User: The target is UPF0102 protein mlr4633 from Mesorhizobium japonicum: MAERPSASRQKAYRRGHRGEWLAAAALMLKGYRILARRHRTRFGEIDLIARRGDLVVFVEVKARRSLMEAMEAIGHESERRIEAAADIWLSRQADYGRLSMRFDMVAVLPWRWPVHVENAFYGRN

The starting design is a 74-residue minibinder: DFRKLARKKRAMASYLERLISDSEEAMEEIEELFEYLKQMAENAADRHGDPDDVRMVRMVLSVIEEFRERRRRR

Here is the predicted structure of the unmutated complex.
């Protein structure tokens, strides 16, 4: 009966663990250090928090078929949520006054290396 | 260049070690990721591989392979 991988294992694999790890890898190859994964606040969950020097980046991971679809998945509601959650996290850091923040997205595309989009929530028309 | 790459590989290896210490299921996930990345590298090399993508995937594969080998010796 258990001669093949179960559907639930394939489902767990697709829950974004692969995409999250790939996004973390892409960031680490750029010199970021991953500070937190799936960080929960009362305003919601941040997929990744990463830091490079005095820059802290709050990252949403979007697993989609194309970059266009990943970009479309970013909305104003998501921006407000991540900003509120980021403010909470930053307020608890001992070096808060020196930190800059940025809100990024990492698009995880089928069979492709992830695409890191800096300032994905900022400067939209 | 080689020194910067080695530092990034060490950071990734440390991250993998932390994942394993936090979850017994993480090793199974890492093995599945390894197979996925191997196939991604083959696909990119064959058709439409952005050279930077191929290089990134191969760097990660190298890190995971070294990580797996070290764990087999424990």
């Amino acid at each position: 009966m258990a001669e093949r991988p179960s559907a639930s294992r394939q489902k767990a694999y697709r829950r974004g663990h692969r995409g999250e790890w790939l996004a973390a890898a892409a960031l680490m190859l750029k010199g970021y250090r991953i500070l937190a994964r799936r960080h929960r606040t009362r305003f919601g969950e941040i997929d990744l928090i990463a830091r490079r020097g005095d820059l802290v980046v709050f990252v949403e991971v979007k697993a989609r078929r194309s970059l266009m679809e990943a970009m479309e998945a970013i909305g104003h509601e998501s921006e407000r949520r991540i900003e509120a959650a980021a403010d909470i996290w930053l307020s608890r850091q001992a070096d808060y006054g020196r930190l800059s923040m940025r809100f990024d997205m990492v698009a995880v595309l089928p069979w492709r290396w992830p695409v890191h989009v800096e300032n994905a929530f900022y400067g939209r028309n | 260049d080689f020194r910067k790459l080695a530092r990034k590989k060490r950071a990734m290896a440390s991250y993998l070690e932390r994942l394993i210490s936090d979850s017994e299921e993480a090793m199974e996930e890492i093995e599945e990721l390894f197979e996925y990345l191997k196939q991604m590298a083959e696909n990119a090399a064959d058709r439409h591989g952005d050279p930077d993508d191929v290089r990134m995937v191969r760097m990660v594969l190298s890190v995971i392979e070294e990580f797996r080998e070290r764990r087999r010796r424990r």

How does it sit on the target?

Model: All structures and binding outcomes here are a computational model's predictions, not measurements. Binder helix 1 lays Lys8, Met12, Tyr15, Leu16 and Leu19 along a surface that includes target Trp21, Met28, Leu29 and Arg37. On helix 2, Glu29 hydrogen-bonds to target His17, Leu33 covers target Arg18, Trp21 and Leu22, and Tyr36 reaches target Trp111. Helix 3 rests mainly against target Trp113 and Leu29.

User: What happens with L19V, E32P and Y36L together?

Model: This mutant underperforms the start in silico. Binder Val19 no longer reaches target Trp21, and Leu36 lacks the hydroxyl that bonds to the backbone of target Trp111. Binder Pro32 touches target Arg18, but proline may strain helix 2. Any of these changes could be responsible.

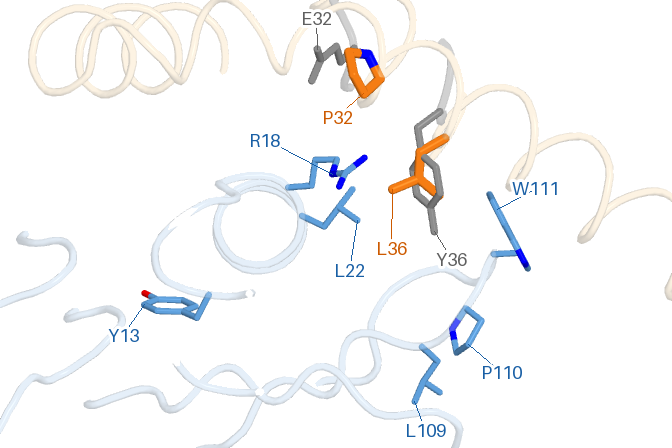
Y36L and E32P near target Arg18 and Trp111, with old side chains gray, new ones orange and target residues blue. Dashes in these pictures mark polar contacts in a single prediction; some don't hold up in repeat predictions, and the text doesn't count them.

User: What about L37R?

Model: Predicted binding is much weaker, with no reliable placement of the binder. Its Leu37 only grazes target Leu22, so direct contacts explain little. Perhaps a long, charged side chain disrupts nearby hydrophobic packing.

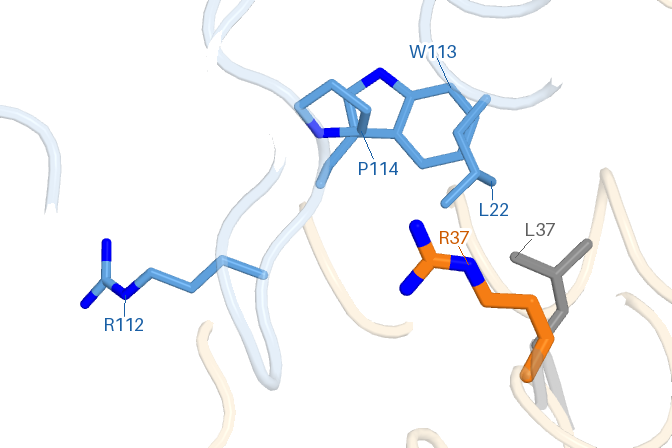
L37R beside target Leu22, Arg112 and Trp113.

User: And E29N?

Model: The modelled interface deteriorates sharply. Binder Glu29 hydrogen-bonds to target His17, which the shorter asparagine may fail to reach, though the mutant's position is too uncertain to tell.

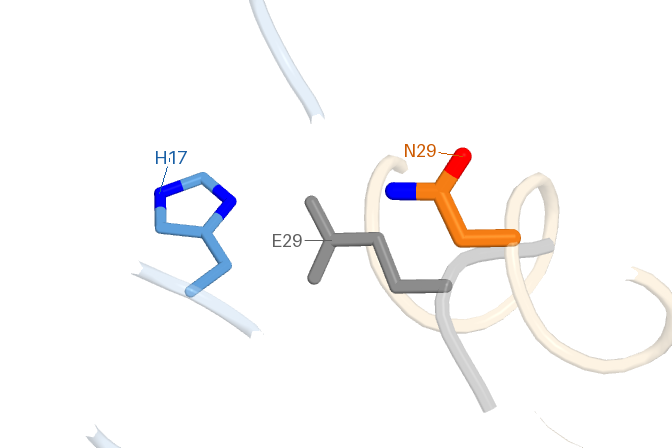
E29N near target His17, with the mutant laid onto the earlier design's pose.

User: How does E29Q fare?

Model: Predicted binding is essentially unchanged, so the start remains the best design so far. Binder Gln29 loses the hydrogen bond but still lies against target His17. Alongside E29N, this suggests that length matters more here than charge or that bond.

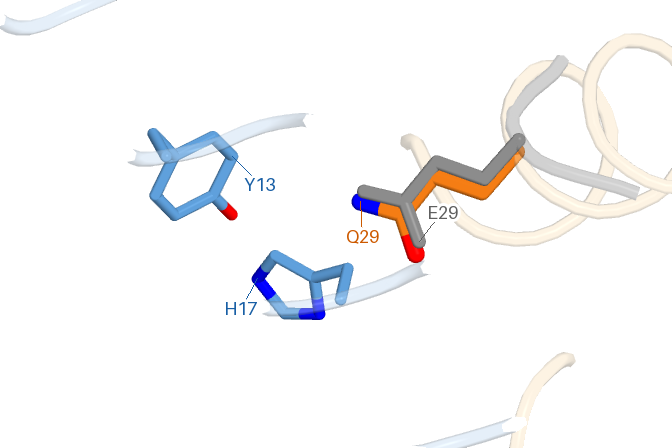
E29Q beside target Tyr13 and His17.

User: What does M56L do?

Model: It is computed to be unfavorable. Binder Leu56 touches target Leu29 and Trp113 just as methionine does, so the contacts do not explain the loss.

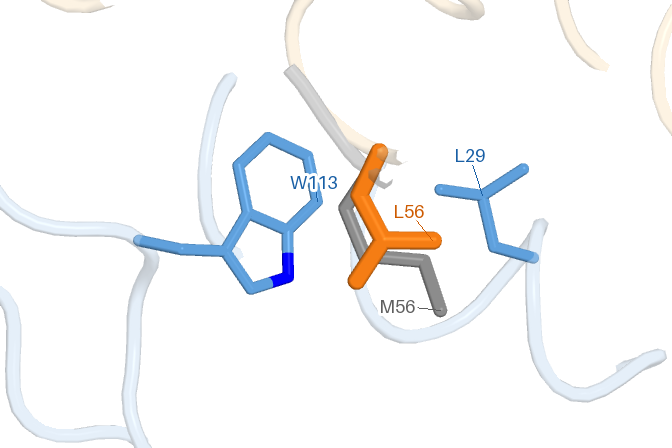
M56L with target Leu29 and Trp113.

User: And D53V?

Model: This mutant is expected to be a weaker binder. Like aspartate, its Val53 rests on target Trp113, leaving the cause unclear. Removing a negative charge near target Arg112 may contribute.

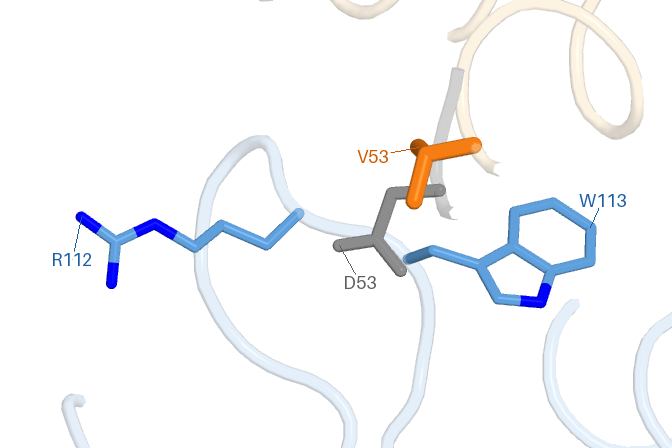
D53V near target Arg112 and Trp113.

User: What comes of M56E?

Model: It performs on a par with the start in silico and is not kept. Binder Glu56 retains the contacts with target Leu29 and Trp113, while binder Glu32 gains a salt bridge to target Arg14. Since glutamate is tolerated and leucine less so, a long, flexible side chain may count for more than hydrophobicity here.

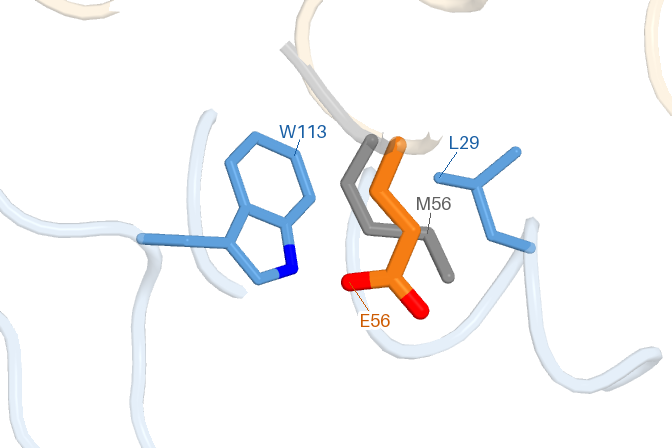
M56E beside target Leu29 and Trp113.

User: Suppose E32D, Y36K and V57L are combined?

Model: Predicted binding is far weaker. Binder Asp32 forms a salt bridge with target Arg18, and Leu57 stays on target Trp113. However, binder Lys36 only skims target Trp111, giving up tyrosine's packing and backbone hydrogen bond. That loss is a plausible cause, but it is not isolated.

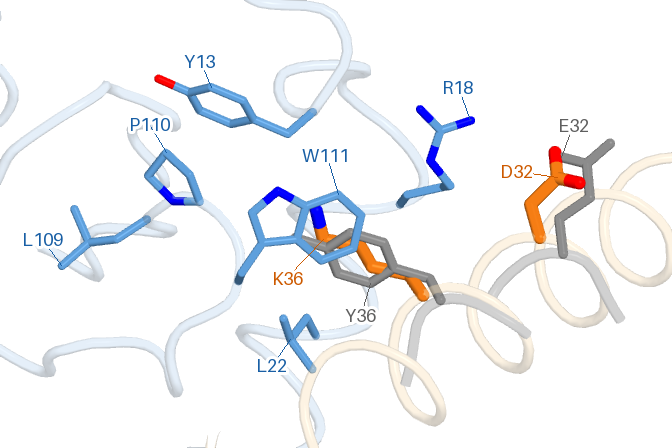
Y36K and E32D near target Arg18, Leu22 and Trp111.

User: What about K8L, D53V and M56L?

Model: The mutant underperforms badly in silico and finds no dependable binding arrangement. D53V and M56L are each unfavorable alone, and leucine's side chain cannot replace the hydrogen bond from binder Lys8 to the backbone of target Leu29. The penalties may add up.

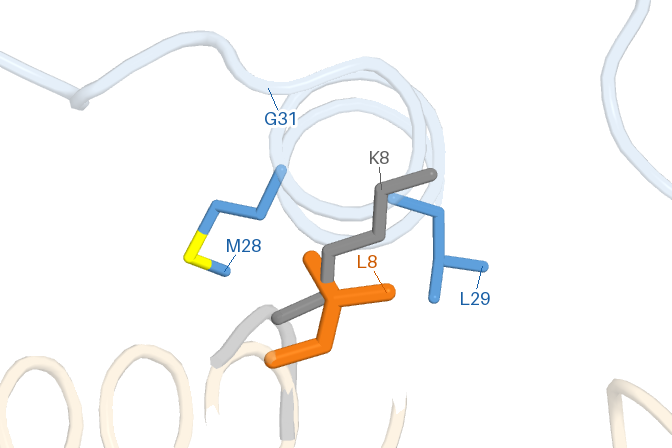
K8L beside target Met28, Leu29 and Gly31.

User: And E32Y, L33E and Y36F?

Model: Together they are computed to be strongly unfavorable. All three new side chains make only marginal contact. Binder Glu33 puts a charge where leucine covers target Trp21 and Leu22, Phe36 has no hydroxyl for target Trp111, and Tyr32 merely brushes target Arg18. Helix 2 appears to lose its grip, though no single change can be blamed.

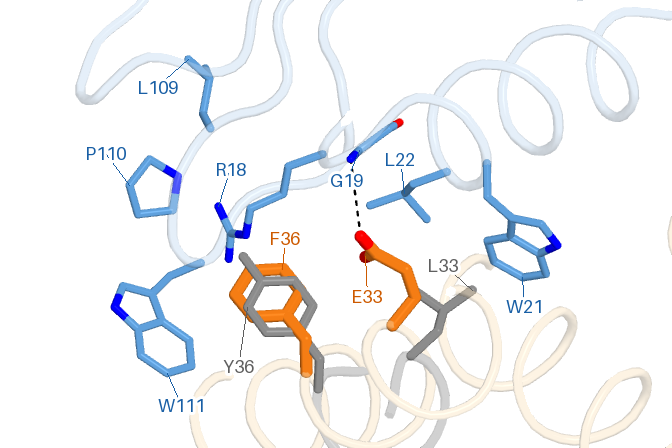
Y36F and L33E facing target Arg18, Trp21, Leu22 and Trp111.

User: How does V57Y turn out?

Model: The modelled interface deteriorates, and the start is still the best design so far. Binder Val57 simply touches target Trp113, whereas tyrosine adds hydrogen bonds to the backbone of target Arg112 and Trp113. Yet binder Tyr36 lets go of target Trp111, and Met56 leaves target Leu29. The large ring seems to gain its contacts by displacing its neighbors.

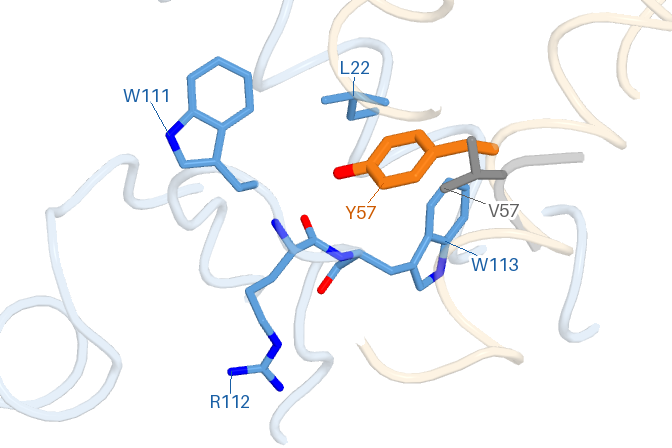
V57Y near target Trp111, Arg112 and Trp113.

User: What happens with K8R, E32D and L33I?

Model: This mutant outperforms the start in silico and becomes the best design so far. Binder Arg8 keeps the backbone hydrogen bond to target Leu29 and extends over target Lys30 and Gly31. Where binder Glu32 has no stable partner, Asp32 forms salt bridges with target Arg14 and Arg18. Binder Ile33 stays on target Arg18 and Trp21, trading Leu22 for His17. Charge pairing and broader packing probably help, but the credit cannot be divided, and all three changes carry forward.

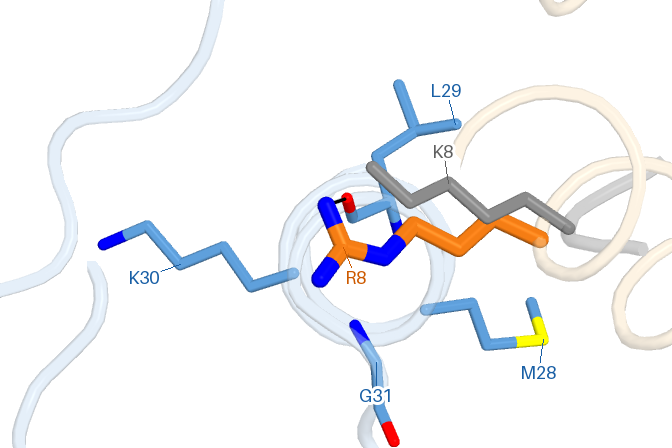
K8R beside target Leu29, Lys30 and Gly31.

User: What does L19R do on that background?

Model: Predicted binding is stronger, making this the best design so far. Binder Leu19 touches only target Arg37 at this stage. Arg19 also lies against target Trp21 and forms a salt bridge with target Glu20, apparently outweighing repulsion from Arg37. Binder Glu29 switches its hydrogen bond from target His17 to Trp21, and binder Ile30 meets that tryptophan as Val60 leaves it.

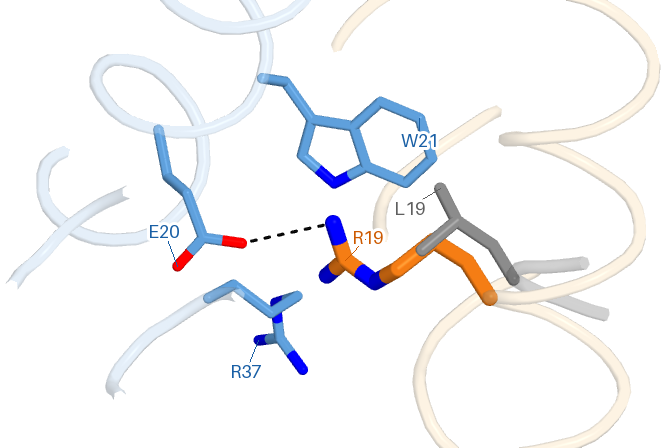
L19R among target Glu20, Trp21 and Arg37.

User: And adding Y15H?

Model: The mutant is expected to be a much weaker binder than the best design so far. Binder Tyr15 spans target Trp21, Ala24, Met28 and Ile34, while histidine keeps only Met28. Its smaller, more polar ring probably fills this hydrophobic patch poorly.

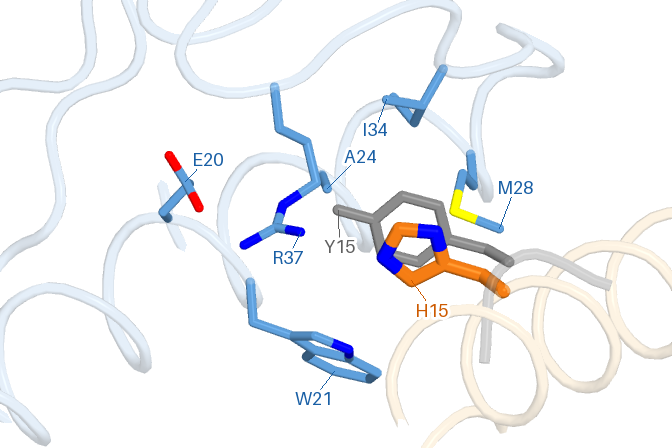
Y15H facing target Trp21, Ala24, Met28 and Ile34.

User: What about M12I, L16M and N43R?

Model: The modelled interface holds about level, so these changes are not kept. Binder Ile12 adds target Trp21 to its contacts with Met28 and Leu29, Met16 stays on Trp21, and Arg43 reaches target Trp111. Losses elsewhere, including binder Arg19's contact with target Trp21, may offset the gains.

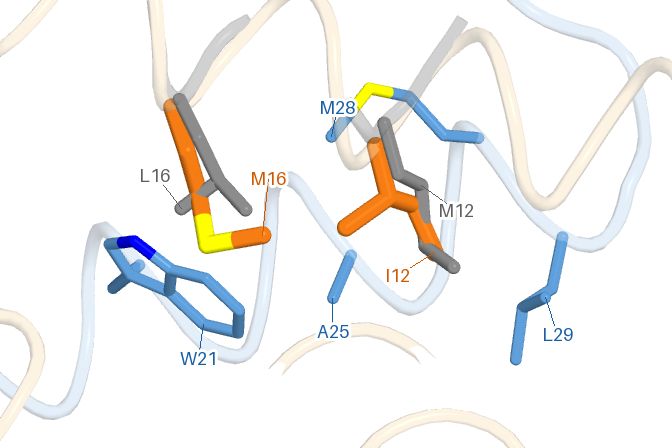
M12I and L16M near target Trp21, Met28 and Leu29.

User: And N43R alone?

Model: Predicted binding hardly moves, and the best design so far stands. Binder Arg43 leans on target Trp111, which asparagine scarcely reaches, but binder Asp32 loses its salt bridge to target Arg14. The effects may cancel.

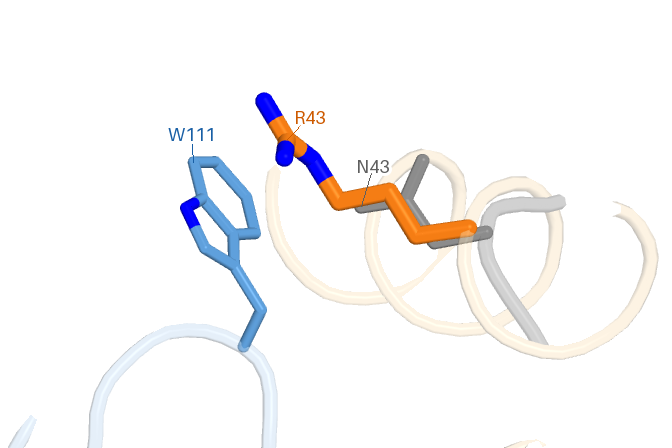
N43R beside target Trp111.

User: Which design is best overall?

Model: The one carrying K8R, L19R, E32D and L33I, which has a confidently modelled interface and far stronger predicted binding than the start: DFRKLARRKRAMASYLERRISDSEEAMEEIEDIFEYLKQMAENAADRHGDPDDVRMVRMVLSVIEEFRERRRRR

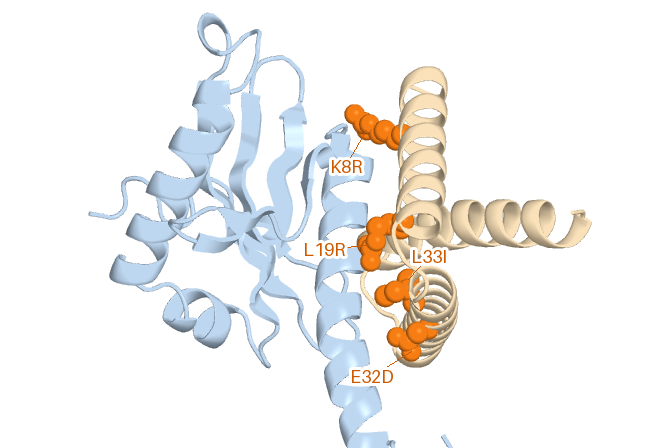
The whole final complex, with the target pale blue, the binder pale orange and side chains that differ from the start as orange spheres.

User: What does this target want from a binder?

Model: The predictions favor hydrophobic cover for target Trp21, Met28, Leu29 and Trp113, bordered by complementary charges. On binder helix 1, that means a large aromatic such as Tyr15, nonpolar residues at 12 and 16, and Arg19 paired with target Glu20. On helix 2, they favor glutamate or glutamine at 29, a branched hydrophobic residue at 33, and Tyr36 bonded to the backbone of target Trp111. Binder Arg8 reaching the backbone of target Leu29, and Asp32 facing target Arg14 and Arg18, also fit, although the evidence for positions 8, 12, 16, 32, 33 and 36 comes only from combined changes. On helix 3, Asp53, methionine or glutamate at 56, and a compact Val57 suit the surface around target Trp113.

In the binder, the predictions argue against histidine at 15, asparagine at 29, arginine at 37, valine at 53, leucine at 56 and a bulky ring at 57. They also suggest caution with proline in helix 2, a charge at 33, and new contacts that displace existing ones.